User: The target is the type IV pilus assembly protein PilZ from Pseudobacteroides.

Target sequence: MTDNKKYPSCNVIGNGKLEILSSGKTIPFKLLSMSAAGVLVHMEEDLDTSLQVLIHIVLKSGFFDVRINAEGVTGISSKLDSGFQCEIAFTNLSEDDQNEINELMISSCDLSYV

Starting nanobody, numbered sequentially: QVKLEESGGGLVQAGGSLRLSCAASGRTFSIYEHGWFRQTPGKERELVAAIDRRGRSTHYADSVKGRFTISRDNAKSTVYLQMNSLKPEDTAVYYCAAAFINSDYLYWGPGTQVTVSS

Predicted starting complex, target first:
Amino acid sequence: MTDNKKYPSCNVIGNGKLEILSSGKTIPFKLLSMSAAGVLVHMEEDLDTSLQVLIHIVLKSGFFDVRINAEGVTGISSKLDSGFQCEIAFTNLSEDDQNEINELMISSCDLSYV
Amino acid sequence: QVKLEESGGGLVQAGGSLRLSCAASGRTFSIYEHGWFRQTPGKERELVAAIDRRGRSTHYADSVKGRFTISRDNAKSTVYLQMNSLKPEDTAVYYCAAAFINSDYLYWGPGTQVTVSS
């Protein structure tokens, strides 16, 4: 679907939660990086691939939090020394939301495009 | 980097009004959140008002709510602070500040003096 290599991406400071649509289970996460294609998150529990989720993201900013809500699908999960790193690809993200995320990532740091 | 320069300060009678401007240059203006801070001698700078990148969210210190209005004009790369119903306790040096997402660092202007006489 979305090609992460064509969007600006940045390591970010933020957190959030996801809700697994099939079960209603919610899981908190720490945000590791973001692009218009999706997020990389840190979680305390593993997550199956290909789950449909609702994602609620809060990015830390200077004076204000930036809140992003999106639908997504889980991808590859990797075990870390503590917890798990999970990819979540955004689905059904509007062009306006994509442009907003791109602008935020370009402004946040010296970017690598992924 | 962003460079900030305040203007519009001066001497005004209590109950009067002033409009401060903060001109920004350098990086694209629309990527920054902005704040106005003020400082009196011997005290820490205090946040007076803040505005997000698009002007949709604002914040005000309790001491200025209803009297001060922060705004921005992204086309002119300028942030404003409209100060109405000024009181002697509003006397301070006013600083424009800028921040962007994921940054602990604030960019500061040199400040402009506001003096409210009784």
């Amino acid at each position: 679907m979305t090609d992460n290599k064509k969007y600006p991406s940045c390591n970010v400071i933020g957190n959030g939660k996801l809700e697994i649509l099939s079960s209603g289970k919610t899981i908190p996460f720490k945000l590791l990086s973001m692009s218009a294609a999706g997020v990389l998150v840190h979680m305390e529990e593993d997550l199956d691939t290909s789950l449909q989720v609702l994602i609620h993201i809060v990015l830390k900013s200077g004076f204000f939090d930036v809140r992003i809500n999106a639908e997504g699908v889980t991808g590859i999960s990797s075990k870390l020394d503590s917890g798990f790193q999970c990819e979540i690809a955004f689905t059904n993200l509007s062009e306006d939301d994509q442009n907003e995320i791109n602008e935020l990532m370009i402004s946040s740091c010296d970017l690598s495009y992924v | 980097q962003v460079k900030l320069e305040e203007s519009g300060g001066g001497l005004v009678q209590a109950g009067g009004s002033l409009r401060l401007s903060c001109a920004a240059s350098g990086r694209t203006f629309s990527i920054y959140e902005h704040g106005w801070f003020r400082q009196t001698p011997g005290k820490e700078r205090e946040l007076v008002a803040a505005i997000d990148r698009r002007g949709r969210s604002t914040h005000y210190a309790d001491s200025v709510k209803g009297r001060f209005t922060i705004s921005r004009d992204n086309a002119k790369s300028t942030v404003y602070l409209q100060m109405n119903s000024l009181k002697p306790e509003d006397t301070a040096v006013y600083y424009c500040a800028a921040a962007f997402i994921n940054s602990d660092y604030l960019y500061w202007g040199p400040g402009t003096q506001v003096t409210v006489s009784s």

All structures and binding outcomes here are computed predictions, not experimental measurements.

What does Ala50→Gly + Arg53→Lys in the nanobody's CDR2 do?

Model: This mutant is predicted to bind worse. In the parent, Ala50 touches target Phe63 and Phe64, while Arg53 pairs with target Glu100 and lies against Leu104. Glycine removes a methyl and lysine shortens the charged arm, but with no reliable pose, the cause is uncertain.

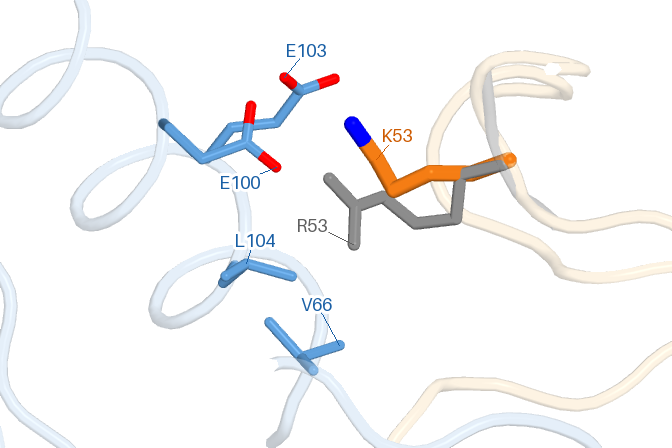
Arg53→Lys overlaid on the parent's pose near target Glu100 and Leu104, with the old side chain gray, the new orange and target residues blue. Only one of the repeated predictions is pictured each time, with dashes for its possible hydrogen bonds; a bond that most other predictions lack is treated as absent in the text.

User: And Gly35→Pro in CDR1 + Asn102→Asp in CDR3?

Model: Predicted binding is worse, and the placement is uncertain. Gly35 grazes target Phe63, and Asn102 hydrogen-bonds to the backbone of target Asn11 and Ile13. Proline may distort the nanobody's strand, while aspartate lacks asparagine's hydrogen-bond donor.

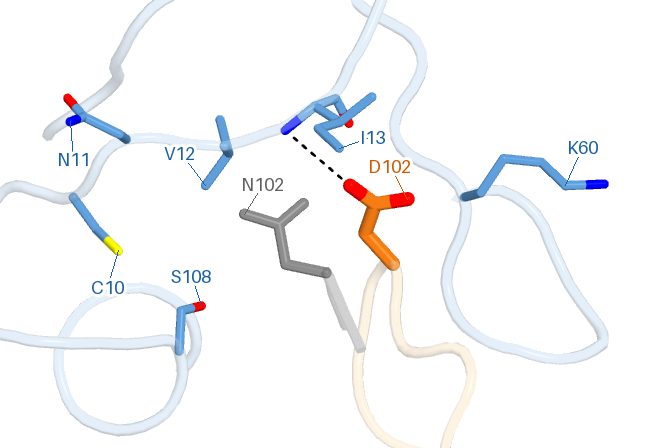
Asn102→Asp near target Asn11, Val12 and Ile13.

User: What about Glu33→Gln in CDR1 + Thr58→Lys in CDR2?

Model: The pair is predicted to bind better and becomes the parent. Gln33 keeps glutamate's hydrogen bonds to target Ser61 and the Phe63 and Phe64 backbone, losing the one to Gly62. Position 58 only skims Phe64 either way. A neutral amide may be easier to bury against this loop, though neither mutation is tested alone.

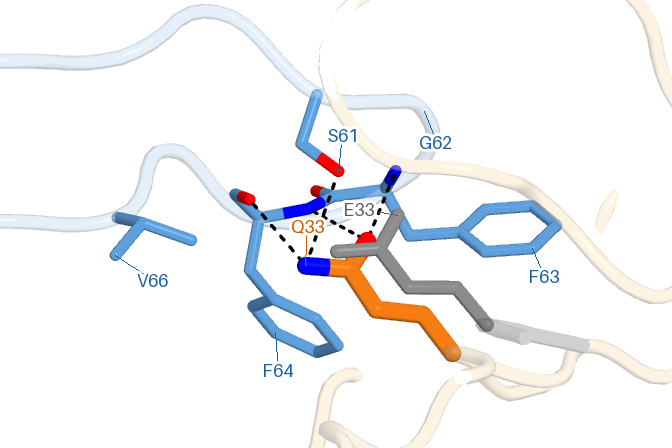
Glu33→Gln beside target Ser61 through Phe64.

User: How does Arg53→His + Leu106→Glu fare?

Model: It is predicted to bind worse, without a dependable pose. Histidine is unlikely to keep Arg53's salt bridge to target Glu100, and glutamate puts a charge where CDR3's Leu106 meets the nonpolar ring of target Phe63.

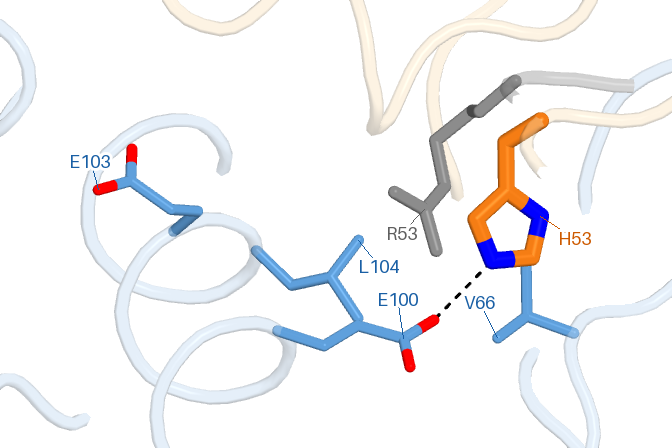
Arg53→His near target Glu100, Glu103 and Leu104.

User: And Gln33→Val + Ala50→Met?

Model: Predicted binding is far worse. No trustworthy pose emerges, but valine cannot make Gln33's side-chain hydrogen bonds, and methionine may crowd target Phe63 and Phe64 where alanine fits.

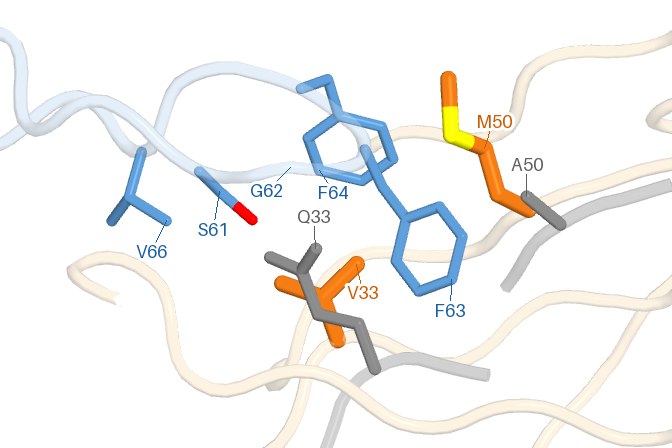
Gln33→Val + Ala50→Met around target Phe63 and Phe64.

User: What happens with Phe29→Lys + Tyr32→Phe in CDR1?

Model: This mutant is predicted to bind better and is the new parent. Neither old residue has a lasting target contact. Now Phe32 nestles among target Leu59, Ser61, Gly62, Val66 and Leu104, while Lys29's backbone and Ser30 hydrogen-bond to target Ser107. Nanobody Ile31 leaves Ser107. Dropping tyrosine's hydroxyl plausibly lets the ring enter this largely nonpolar patch, though Lys29 may also help reshape the loop.

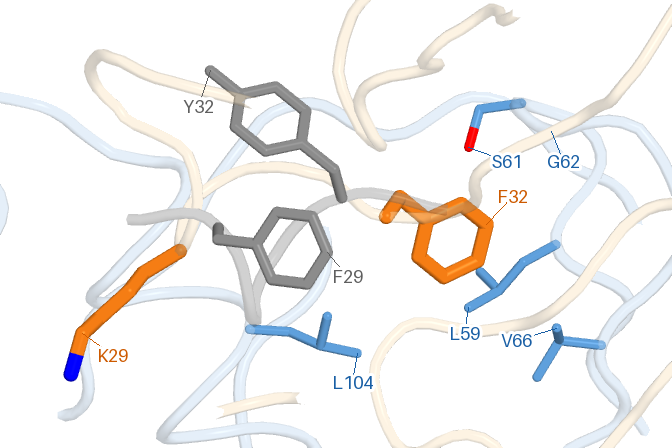
Phe29→Lys + Tyr32→Phe near target Leu59, Val66 and Leu104, with the earlier binder overlaid on the mutant's pose.

User: What about the reversions Lys29→Phe + Gln33→Glu?

Model: Together they are predicted to bind far worse. Glu33 regains its original hydrogen bonds, but positions 29 and 30 lose theirs to target Ser107, and Phe32 leaves target Leu59 and Val66. Phe32's fit therefore seems to depend on Lys29, Gln33 or both.

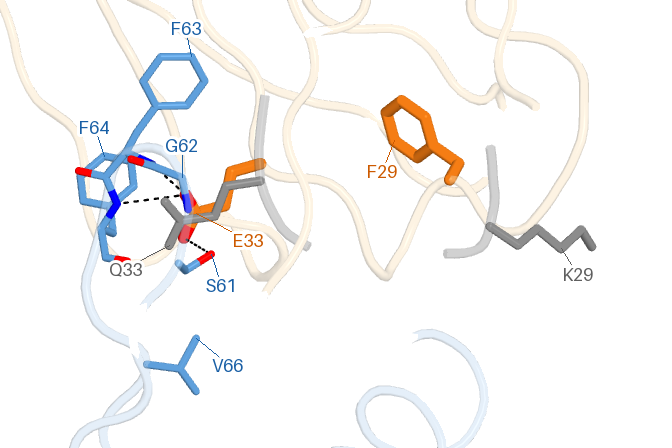
Lys29→Phe + Gln33→Glu, with target Ser61 through Phe64 and Val66.

User: And Phe32→Val + Ala50→Phe?

Model: The prediction is worse binding. Of Phe32's partners, valine reaches only target Val66, and Phe50 touches target Phe64 but no longer Phe63. One site seems underfilled and the other crowded.

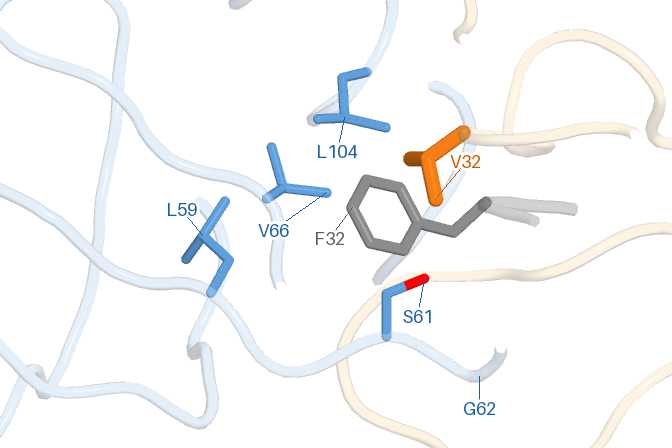
Phe32→Val among target Leu59, Val66 and Leu104.

User: How about Ser30→Glu in CDR1 + Ala98→Trp in CDR3?

Model: That mutant is predicted to bind far worse. Glu30 loses serine's hydrogen bond to the target Ser107 backbone, and Trp98, like alanine, only brushes target Phe63. Phe32 leaves target Leu59 and CDR3's contacts shift, suggesting that the added bulk disturbs the loops.

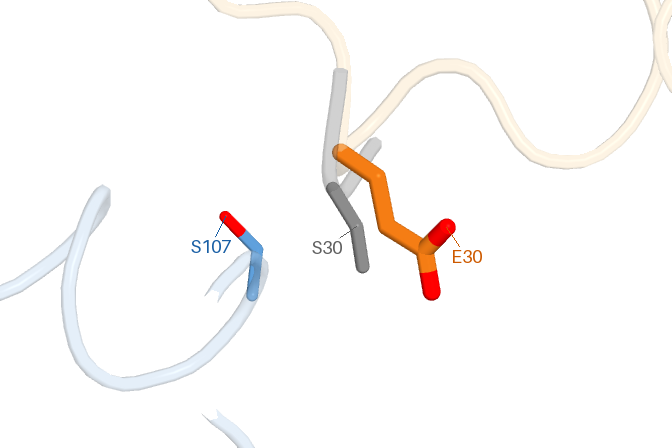
Ser30→Glu beside target Ser107.

User: What does Gly35→Ile + Ala97→Tyr do?

Model: Binding is predicted to be far worse, with no settled pose. Gly35 and CDR3's Ala97 both lie by target Phe63, so larger side chains probably take the space its ring needs.

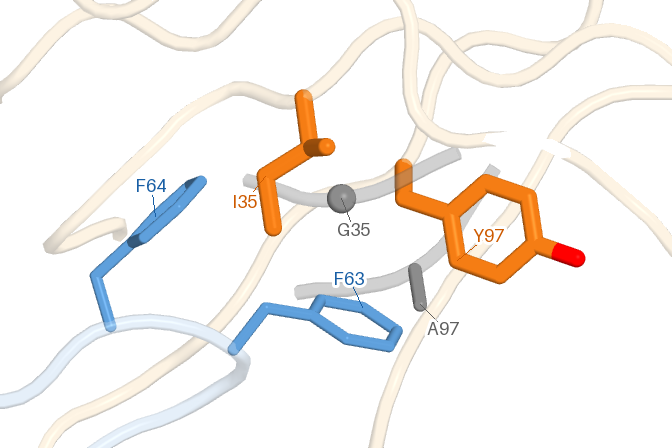
Gly35→Ile + Ala97→Tyr near target Phe63 and Phe64.

User: And Gln33→Phe + Ile51→Tyr?

Model: These are also predicted to bind far worse, and the pose is unresolved. Phenylalanine cannot replace Gln33's hydrogen bonds to the target Phe63 and Phe64 backbone. CDR2's Ile51 hardly meets the target, so tyrosine might act through the nanobody's own fold.

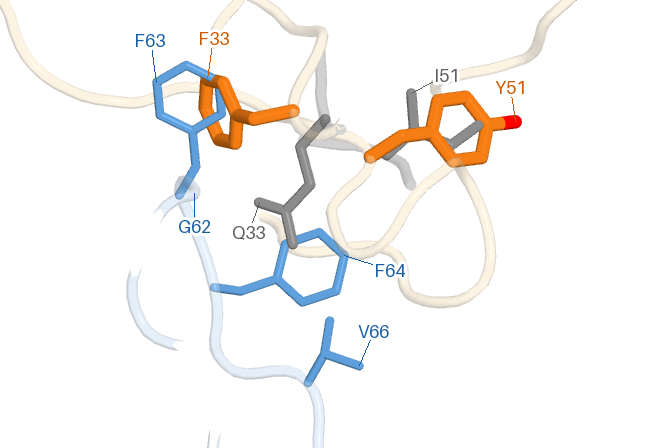
Gln33→Phe + Ile51→Tyr overlaid on the parent's pose near target Phe63 and Phe64.

User: What about Ser30→Arg + Gly35→Ser?

Model: Predicted binding is far worse. Arg30 trades the hydrogen bond to target Ser107 for a salt bridge with Asp110. Ser35 presses against target Phe63, while framework Leu47 loses that ring. Even a small addition may displace Phe63, though the two effects cannot be separated.

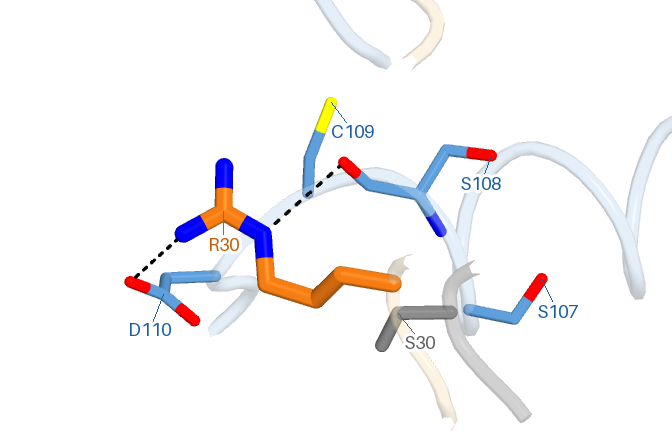
Ser30→Arg near target Ser107 and Asp110.

User: And Arg53→Glu + Arg54→Phe in CDR2?

Model: The mutant is predicted to bind far worse and cannot be placed reliably. In this parent, Arg53 pairs with target Glu103 and Arg54 with Glu100. Both positive charges disappear, and Glu53 probably repels that acidic helix.

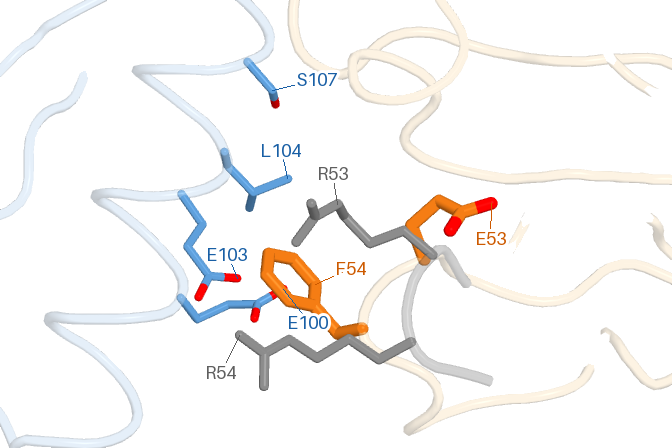
Arg53→Glu + Arg54→Phe overlaid on the parent's pose by target Glu100 and Glu103.

User: How does Ser30→Lys + His34→Tyr in CDR1 compare?

Model: It is predicted to bind worse. Lys30 reaches target Ser108 and pairs with Asp110, but positions 29 and 30 lose their hydrogen bonds to Ser107. Position 34 stays marginal to target Phe63. As with arginine, reaching Asp110 brings no evident benefit.

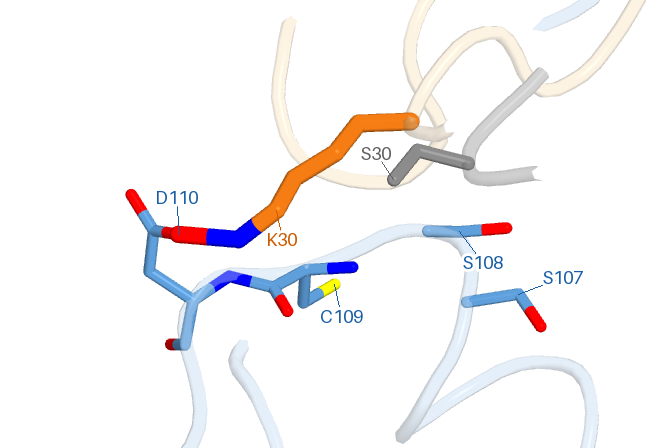
Ser30→Lys near target Ser107, Ser108 and Asp110.

User: What about Lys58→Pro + Ile101→Gln?

Model: Far worse binding is predicted. In CDR3, Gln101 keeps isoleucine's contact with target Val12 and adds a hydrogen bond to the Ile13 backbone, but loses Leu104. Position 58 and neighboring Ser57 leave target Phe64. Proline may distort CDR2, or the lost nonpolar contact may outweigh the polar gain.

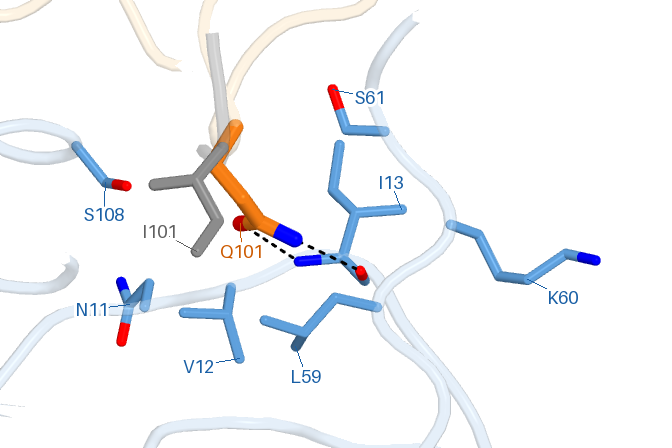
Ile101→Gln near target Val12, Ile13 and Ser61.

User: And Gly35→Lys + Ser103→Val?

Model: This pair is predicted to bind far worse, with no credible pose. CDR3's Ser103 only skirts target Ile13 and Ser61. Lysine is the likelier problem, bringing bulk and charge toward target Phe63.

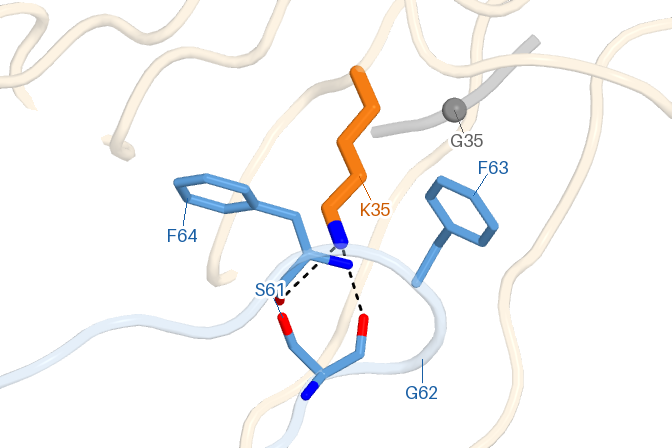
Gly35→Lys near target Phe63.

User: What does Ser30→Thr + Arg53→Trp do?

Model: It is predicted to bind far better and becomes the parent. Trp53 gives up arginine's salt bridge but lies along target Glu100, Ile101 and Leu104, hydrogen-bonding to the Glu100 backbone. Thr30 rests against target Ser107 in place of serine's hydrogen bond. Nanobody Arg54 loses its salt bridge, while Lys29 pairs with target Glu103 and Arg56 with Asp97. The broad ring plausibly covers the helix's nonpolar face while other residues meet its charges, though Thr30 may contribute.

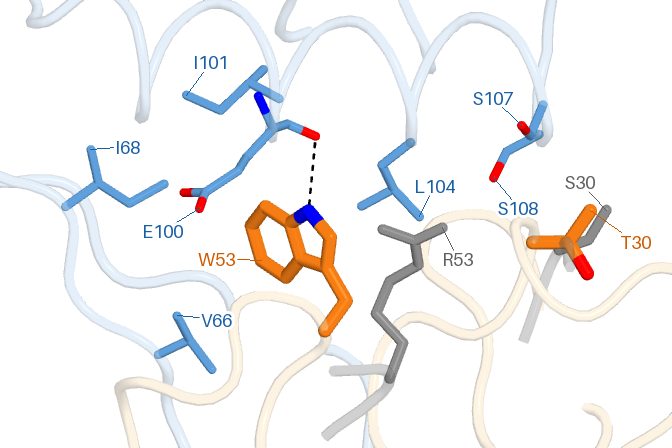
Ser30→Thr + Arg53→Trp along target Glu100, Ile101, Leu104 and Ser107.

User: And Gln33→Met + Asn102→Trp?

Model: Predicted binding is far worse. Met33 still touches the target loop but loses glutamine's hydrogen bonds to the Ser61, Phe63 and Phe64 backbone. Trp102 likewise touches target Ser108 without asparagine's backbone hydrogen bond. Nonpolar contact seems a poor substitute at one or both sites.

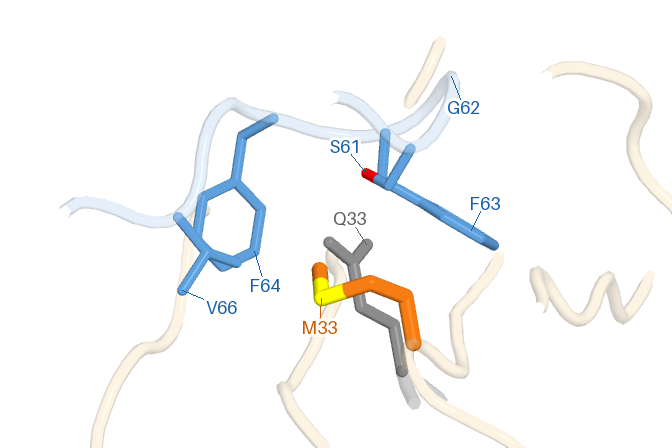
Gln33→Met beside target Ser61 through Phe64 and Val66.

User: Which design is best overall, and what does this target want?

Model: The best carries Phe29→Lys + Ser30→Thr + Tyr32→Phe + Glu33→Gln + Arg53→Trp + Thr58→Lys, and is predicted to bind far better than the start.

Final sequence: QVKLEESGGGLVQAGGSLRLSCAASGRTKTIFQHGWFRQTPGKERELVAAIDWRGRSKHYADSVKGRFTISRDNAKSTVYLQMNSLKPEDTAVYYCAAAFINSDYLYWGPGTQVTVSS

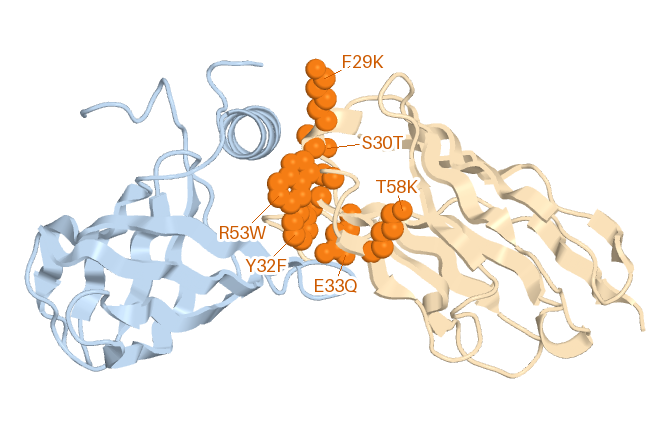
The final complex, with the target pale blue, the binder pale orange and side chains that differ from the start as orange spheres.

Because mutations come in pairs, individual preferences are inferences. Around target Phe63 and Phe64, the predictions favor a nonpolar cradle of nanobody Phe37, Leu47 and Leu106, with space preserved by Gly35, Ala50 and Ala97. They favor Gln33's neutral amide for that loop's backbone, and Phe32 against target Leu59 and Val66.

Along the target helix, they favor Trp53 over Ile101 and Leu104, positive residues at 29 and 56 for the acidic side chains, and a small, uncharged residue at 30 beside Ser107. In CDR3, they favor keeping nonpolar Ile101 and hydrogen-bonding Asn102.

They disfavor crowding Phe63, nonpolar replacements at 33, long charged side chains at 30 and negative charge facing target Glu100 and Glu103.